# Shaping an antibody against a helix-turn-helix protein

The target is a sigma factor-like helix-turn-helix DNA-binding protein from an uncultured Clostridium species.

Target sequence: MSKSGLSYTSGFMIGSMSNRKKIEESLYFSGVDKLDLLLDIDLLLMEAKLTERQKEVVALYFFNQCTQEEVSEVLRISQQAVLDHIKKTKTKIQKVIDVWRGKDEQYNR

The site spans several helices and adjoining loops, mixing charged and polar side chains with a hydrophobic patch. The binder is an antibody Fv, numbered sequentially along each chain.

Starting sequences: VH: QVQLQETGGGLVQPGASMKLSCKASGFTSGYDIDYWVRQRPGQGLEWVAWIFDYLGPTDYNDKVKGRATITRDTSSNTAYLQMSSLTSEDTAVYYCARRSGYIFYWGQGTTVTVSS VL: DIVLTQTPLTLPVSPGQRATISCRASQSLLESGKNYLQWYQQKPGQPPKLLVYWASNLASGVPARFSGSGSGTDFTLTIHPVEPEDFATYFCQQNYRTPTTFGGGTKLEIK

Structure prediction before any mutation:
């Protein structure tokens, strides 16, 4: 029997990645659910099997809220390459989310 | 609580080298951008060098390029700035700073004085 | 590098009055609805203290008499009413592209 009851969409997880710092800052007052979310983001990214470049783009663009131009300058790649990495990362995240939702339905029967 | 603490400042002779350290604590994720920023007496703030935390690219202000090296030790969560061939124009308060998320955090500063 | 030009360089004002400080960027700092411009206060012998991030968001613990406005290339920090503890130097900073750069500063002085 699943105790979590949480159902993650790709949009929710991507939005949570973009707000990671705010989530971390709020742990002082109601941290248990937010700590679980932060751990699930880390697990999601591990299972997504991102390339090293994709991990760097996630850190700069999503976690640090860098502009696309800033990411391109830090990593010394084109802005189009940054956009391509973001797109591929979102696709990999969606695939993991689809798997998690399928497994959750199997266990909840 | 987020904190940045610089050490390594002091009086140095012209032509000498220095090494500054910045110990970070209270940051929970990697992949931040660390900066050294300096402020000469009576003047504004000027970036010196930056390093992207993990496996990081670096860059340097033209005024220090060729004689400065920024590094990071992830295990101790410490960033370093080494500079050689110091001149009186390098006399400043040196701050370490970290961009983490949408916020730029500052240390307390360490003063380097290059005597003439 | 993005150049930030602050005006005025020195701003004499009496306590209780309004202070207005301008920062102009050499290129737009706006992306996806956010302006990557910060305002800092600095007192002698101290590091910069964040007042405003993303042009208009007040940092935690900053009094409501501080406000930031503007978009794109033109930004304003407003202090009203000016309190005795507000006499300090104020800097704008951009984080739109590396390297981060700073305005030359505005010294707020008692008149």
């Amino acid at each position: 029997m699943s105790k979590s009851g949480l159902s993650y969409t790709s949009g929710f997880m991507i939005g949570s990645m973009s707000n990671r710092k705010k989530i971390e800052e709020s742990l002082y007052f109601s941290g248990v659910d937010k700590l679980d979310l932060l751990l699930d983001i880390d697990l999601l990214l591990m299972e997504a099997k991102l390339t090293e470049r994709q991990k760097e783009v996630v850190a700069l663009y999503f976690f640090n809220q860098c502009t696309q131009e800033e990411v391109s300058e830090v990593l010394r790649i084109s802005q189009q390459a940054v956009l391509d990495h973001i797109k591929k990362t979102k696709t990999k995240i969606q695939k993991v989310i689809d798997v998690w939702r399928g497994k959750d339905e199997q266990y909840n029967r | 609580q987020v904190q940045l603490q610089e050490t390594g400042g002091g009086l140095v002779q012209p032509g000498a080298s220095m090494k500054l350290s910045c110990k970070a604590s209270g940051f929970t994720s990697g992949y931040d951008i660390d900066y050294w920023v300096r402020q000469r007496p009576g003047q504004g703030l000027e970036w010196v060098a930056w390093i992207f935390d993990y496996l990081g690219p670096t860059d340097y202000n033209d005024k220090v390029k060729g004689r400065a090296t920024i590094t990071r030790d992830t295990s101790s969560n410490t960033a370093y700035l080494q500079m050689s061939s110091l001149t009186s124009e390098d006399t400043a308060v040196y701050y370490c700073a970290r961009r983490s998320g949408y916020i730029f955090y500052w240390g307390q500063g360490t003063t380097v004085t290059v005597s003439s | 590098d993005i150049v930030l030009t602050q005006t005025p360089l020195t701003l004499p004002v009496s306590p209780g009055q309004r202070a207005t400080i301008s920062c102009r960027a050499s290129q737009s700092l706006l992306e996806s609805g956010k302006n990557y411009l910060q305002w800092y206060q600095q007192k002698p012998g101290q590091p910069p203290k964040l007042l405003v991030y993303w042009a208009s968001n007040l940092a935690s613990g900053v009094p409501a008499r501080f406000s930031g406005s503007g978009s794109g290339t033109d930004f304003t920090l407003t202090i009203h009413p000016v309190e005795p503890e507000d006499f300090a130097t104020y800097f704008c900073q951009q984080n739109y592209r590396t390297p981060t750069t700073f305005g030359g500063g505005t010294k707020l002085e008692i008149k």

In the starting model, the heavy chain covers target A59, L60, V74 and L75, while the light chain lies along target Q65 to E73. All structures and binding effects here are computed predictions, not experimental measurements. Each design makes one substitution in the reference, the best design so far.

## Design 1

Does S to R at heavy-chain position 100 improve binding?

Result: No, predicted binding is far worse. In the reference, this CDR-H3 serine only grazes target K21 and N64. With arginine, the antibody cannot be placed reliably, perhaps because the long, positive side chain fits poorly beside the target lysine. Serine stays.

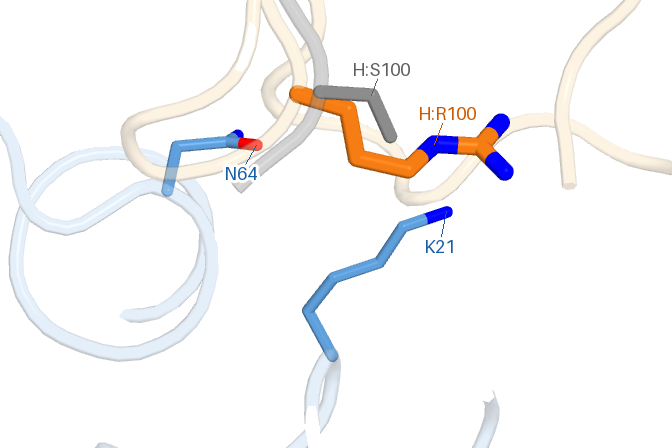
S to R at heavy-chain position 100, overlaid on the reference pose, with the old side chain gray, the new one orange, and target K21 and N64 blue. Dashes in these pictures mark polar contacts in a single prediction; the description keeps to bonds found in a majority of the models.

## Design 2

Does E to Y at light-chain position 31 make a weaker or stronger partner?

Result: Much stronger, the prediction suggests. The CDR-L1 glutamate rests against target T67 and hydrogen-bonds to the backbone of Q68. Tyrosine spreads across target Y61, T67 and Q68 and hydrogen-bonds to Q68, so its ring probably helps by covering more surface while retaining a polar tip. Heavy-chain D32 and R99 also gain hydrogen bonds to target N64. This design becomes the reference.

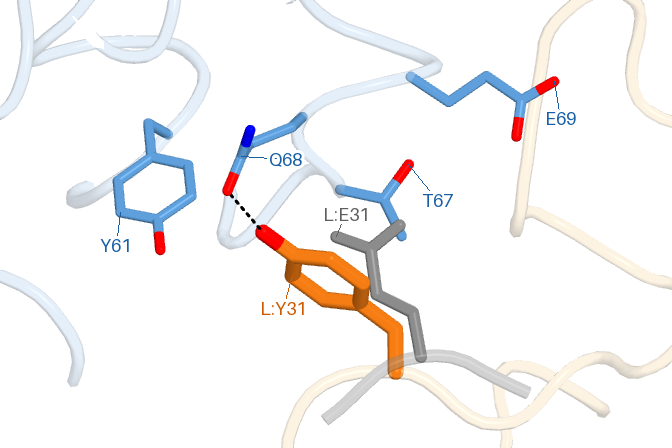
E to Y at light-chain position 31, with target Y61, T67, Q68 and E69.

## Design 3

Is the antibody a worse binder after Y to A at light-chain position 36?

Result: Yes, it is predicted to bind far worse. This CDR-L1 tyrosine lies against target T67 and hydrogen-bonds to the backbone of Q65. Alanine keeps neither contact, the antibody shifts, and light-chain Y31 loses its hydrogen bond to target Q68. The tyrosine seems to brace the wider interface, and it stays.

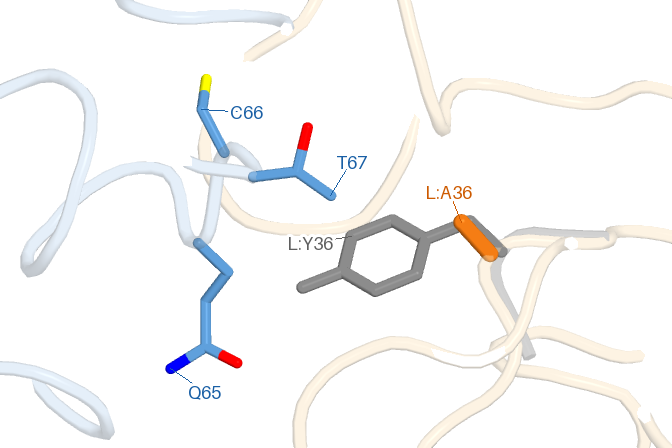
Y to A at light-chain position 36, with target Q65, C66 and T67.

## Design 4

Would I to N at heavy-chain position 33 give a firmer hold?

Result: No, the modelled hold is far weaker. The CDR-H1 isoleucine meets target L60, whereas the asparagine variant has no dependable binding arrangement. A polar amide is probably a poor partner for leucine, which offers it no side-chain hydrogen bond. Isoleucine is kept.

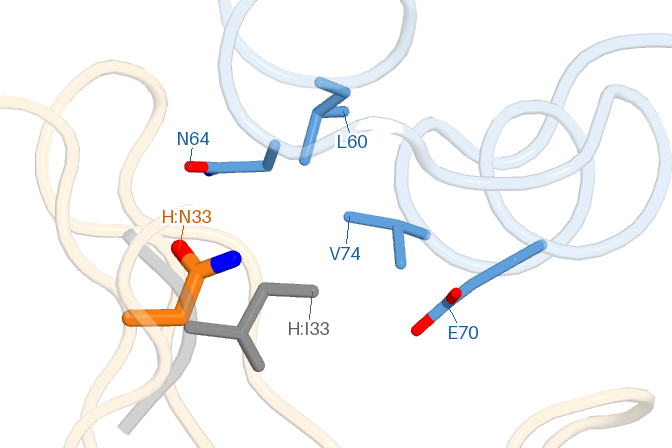
I to N at heavy-chain position 33, overlaid on the reference pose, with target L60, N64, E70 and V74.

## Design 5

Does Y to D at light-chain position 31 improve binding?

Result: No, predicted binding falls sharply. Aspartate still touches target T67 but gives up tyrosine's contacts with Y61 and Q68, and the antibody changes position. Both acidic residues tried here trail tyrosine, suggesting that this surface rewards a broad, uncharged side chain. Tyrosine stays.

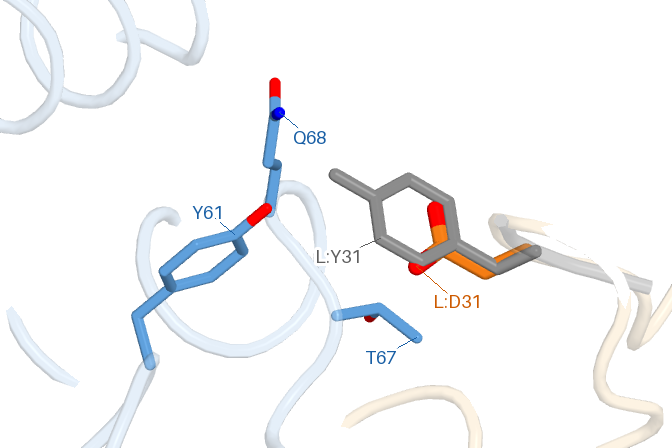
Y to D at light-chain position 31, with target Y61, T67 and Q68.

## Design 6

Does P to W at heavy-chain position 57 make a weaker or stronger partner?

Result: Much weaker, by prediction. The CDR-H2 proline sits against target R76, and with tryptophan no trustworthy complex emerges. Removing proline's backbone constraint may disturb the loop, and the added bulk may compound that. The reference is unchanged.

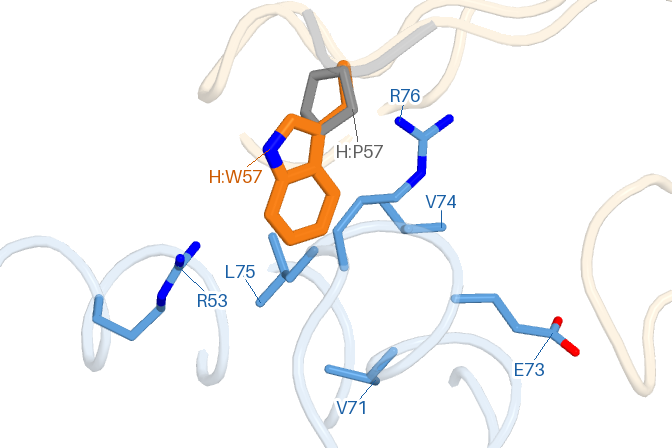
P to W at heavy-chain position 57, overlaid on the reference pose, with target residues including V74, L75 and R76.

## Design 7

Is the antibody a worse binder after P to I at heavy-chain position 57?

Result: Yes, computed binding is worse. Where proline rests on target R76, isoleucine only brushes V74, L75 and R76. Contact with target E56 passes from heavy-chain F52 to Y54 and L55, consistent with proline helping to set the loop's shape. Proline stays.

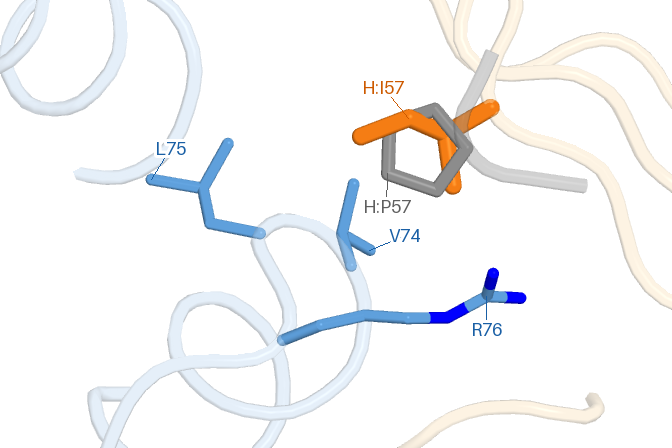
P to I at heavy-chain position 57, with target V74, L75 and R76.

## Design 8

Would F to W at heavy-chain position 52 give a firmer hold?

Result: No, a much looser hold is predicted. This CDR-H2 phenylalanine nestles among target E56, L60, V74 and L75. Tryptophan leaves the antibody's placement uncertain, suggesting that this largely hydrophobic space cannot take a larger ring system. Phenylalanine is retained.

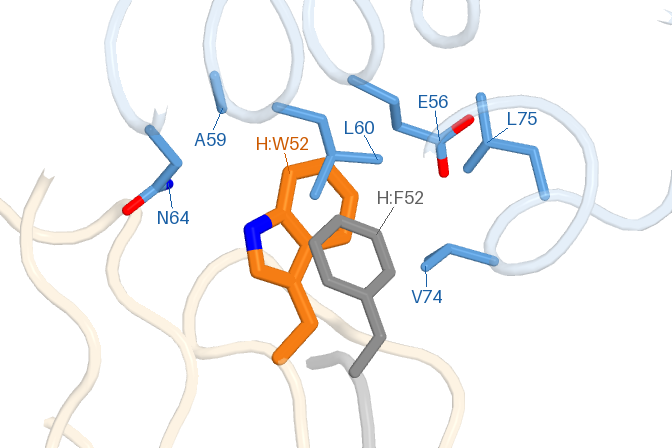
F to W at heavy-chain position 52, with target residues including E56, L60, V74 and L75.

## Design 9

Does Y to W at heavy-chain position 31 improve binding?

Result: No, modelled binding is far worse. The CDR-H1 tyrosine contacts target A59, and its backbone hydrogen-bonds to target N64. The tryptophan variant finds no convincing placement, so poor fit of the larger ring is only a plausible explanation. Tyrosine stays.

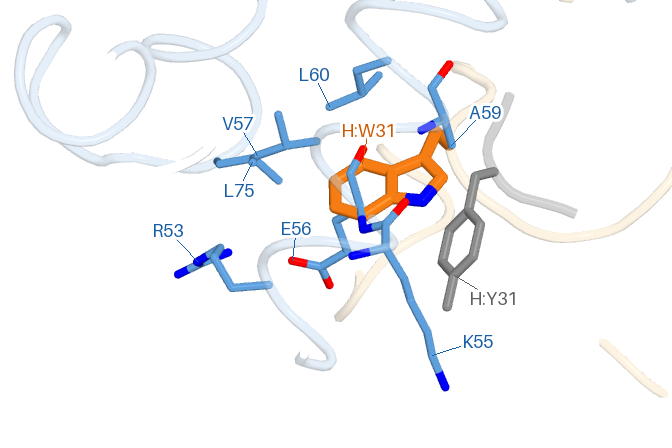
Y to W at heavy-chain position 31, overlaid on the reference pose, with target residues including E56, A59 and L60.

## Design 10

Does R to I at light-chain position 97 make a weaker or stronger partner?

Result: Stronger, the prediction suggests. The CDR-L3 arginine forms salt bridges with target E69 and E73. Isoleucine gives these up and lies against E69, E70 and E73. Light-chain Y96 regains contact with target E69, while light-chain T98 trades its hydrogen bonds to target E73 for one from its backbone to E70.

Exposed salt bridges often contribute little because water competes for the charges, so fitting against the glutamates' carbon stems may be worth more here. This design becomes the reference.

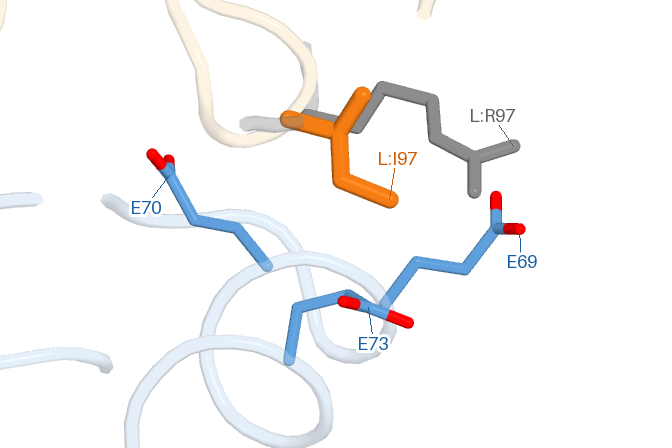
R to I at light-chain position 97, with target E69, E70 and E73.

## Design 11

Is the antibody a worse binder after P to R at heavy-chain position 57?

Result: Yes, it is expected to bind worse. In the current reference, proline only skims target V74 and R76. Arginine adds a hydrogen bond to the V74 backbone but brings its positive charge against R76. Repulsion may contribute, although the setbacks with uncharged replacements point to loop shape as a shared cause. Proline stays.

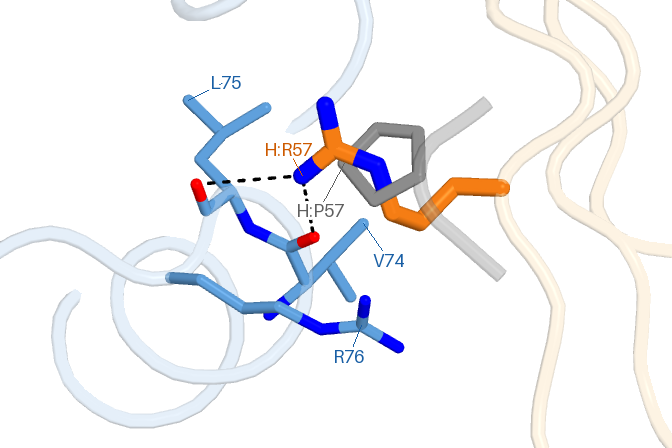
P to R at heavy-chain position 57, with target V74, L75 and R76.

## Design 12

Would D to E at heavy-chain position 59 give a firmer hold?

Result: No, the predicted hold is about as firm as before. The CDR-H2 aspartate has marginal contact with target R76, and glutamate, despite its extra reach, makes no lasting target contact. Neither acid seems to contribute much, and aspartate is kept.

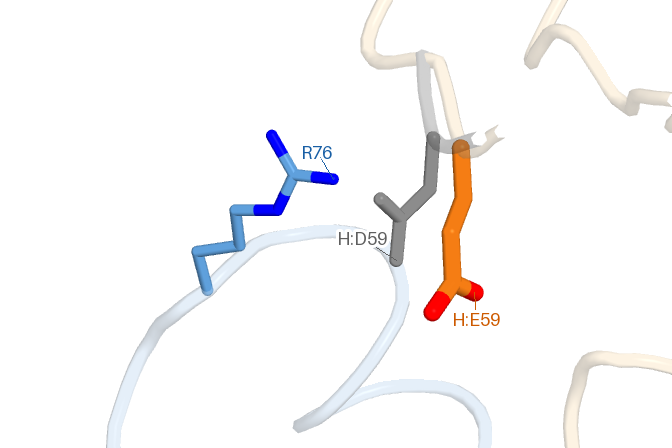
D to E at heavy-chain position 59, with target R76.

## Design 13

Does T to V at heavy-chain position 28 improve binding?

Result: No, computed binding stays about the same. The CDR-H1 threonine hydrogen-bonds to target E24, while valine, similar in size but lacking a hydroxyl, simply leans on it. New hydrogen bonds from heavy-chain S29 to target K21 and E24 may offset the loss. Threonine stays.

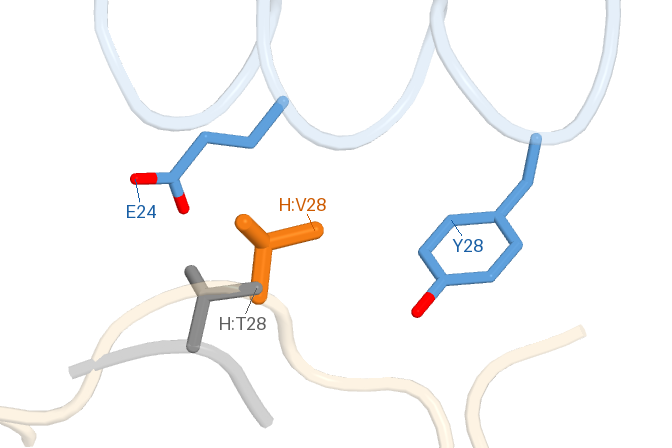
T to V at heavy-chain position 28, with target E24 and Y28.

## Design 14

Does K to S at light-chain position 34 make a weaker or stronger partner?

Result: Apparently neither, by prediction. This CDR-L1 lysine hydrogen-bonds to target Q65 in the starting model but hardly reaches it in the reference. Serine makes no consistent contact, and there is probably little to lose. Lysine remains.

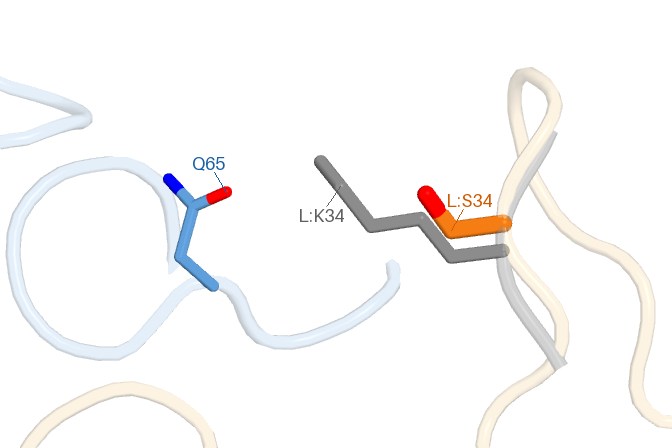
K to S at light-chain position 34, with target Q65.

## Design 15

Is the antibody a worse binder after I to P at light-chain position 97?

Result: Yes, predicted binding is far worse. Isoleucine's fit against target E69, E70 and E73 dwindles to faint contact with the last two. Light-chain T98 also loses its backbone hydrogen bond to target E70. Proline probably lacks the reach and may bend CDR-L3 unfavorably, so isoleucine stays.

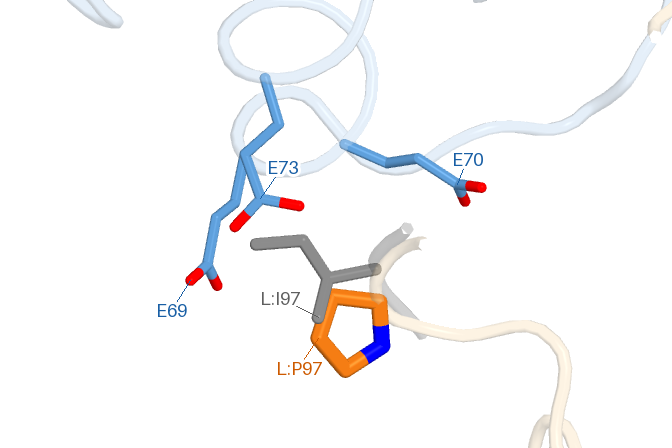
I to P at light-chain position 97, with target E69, E70 and E73.

## Design 16

Would N to F at light-chain position 95 give a firmer hold?

Result: No, the modelled hold is about the same. Both side chains at this CDR-L3 position merely graze target E70, so the ring seems to add little useful surface. A few contacts change elsewhere without a clear net effect. Asparagine is kept.

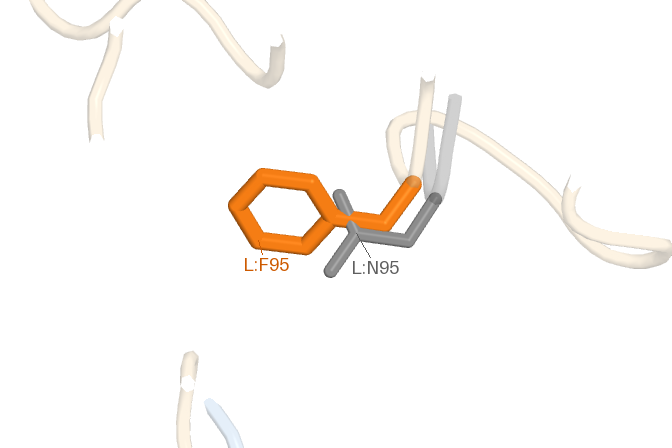
N to F at light-chain position 95, with no target residue near enough to draw.

## Design 17

Does D to P at heavy-chain position 32 improve binding?

Result: No, predicted binding drops steeply. The CDR-H1 aspartate forms a salt bridge with target K21, and the proline variant has no reliable bound position. Lost charge pairing, a distorted backbone or both could be responsible. Aspartate stays.

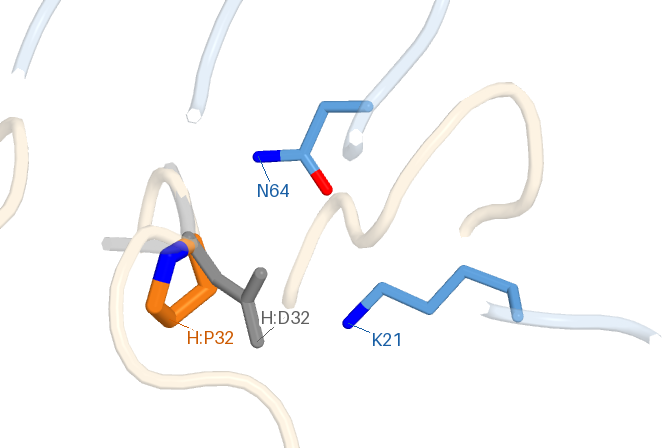
D to P at heavy-chain position 32, overlaid on the reference pose, with target K21 and N64.

## What this target wants from a binder

Design 10 is the best overall, carrying E to Y at light-chain position 31 and R to I at light-chain position 97. It is predicted to bind far better than the starting antibody, with moderate confidence in the modelled interface.

Final sequences: VH: QVQLQETGGGLVQPGASMKLSCKASGFTSGYDIDYWVRQRPGQGLEWVAWIFDYLGPTDYNDKVKGRATITRDTSSNTAYLQMSSLTSEDTAVYYCARRSGYIFYWGQGTTVTVSS VL: DIVLTQTPLTLPVSPGQRATISCRASQSLLYSGKNYLQWYQQKPGQPPKLLVYWASNLASGVPARFSGSGSGTDFTLTIHPVEPEDFATYFCQQNYITPTTFGGGTKLEIK

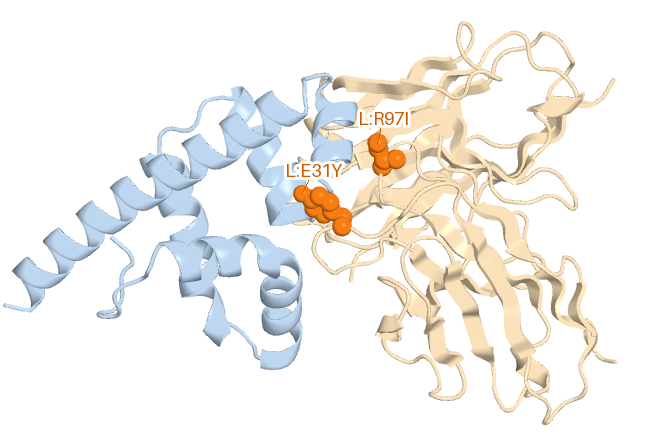
The whole final complex, with the target pale blue, the binder pale orange and the substituted side chains as orange spheres.

On the light chain, the predictions favor tyrosines at positions 31 and 36, combining ring contact with hydrogen bonds along target Q65 to Q68. Light-chain position 97 does better with isoleucine than arginine, even though it faces glutamates.

On the heavy chain, they favor keeping Y31, I33 and F52 against the hydrophobic patch, D32 and a small S100 near target K21, and proline at position 57. Heavy-chain positions 28 and 59 and light-chain positions 34 and 95 each tolerate the one substitution tried, without clear gain.

The predictions argue against larger side chains at heavy-chain positions 31, 52 and 100, a polar one at 33, and proline at 32. On the light chain, they disfavor acids at position 31, loss of the ring at 36, and proline at 97.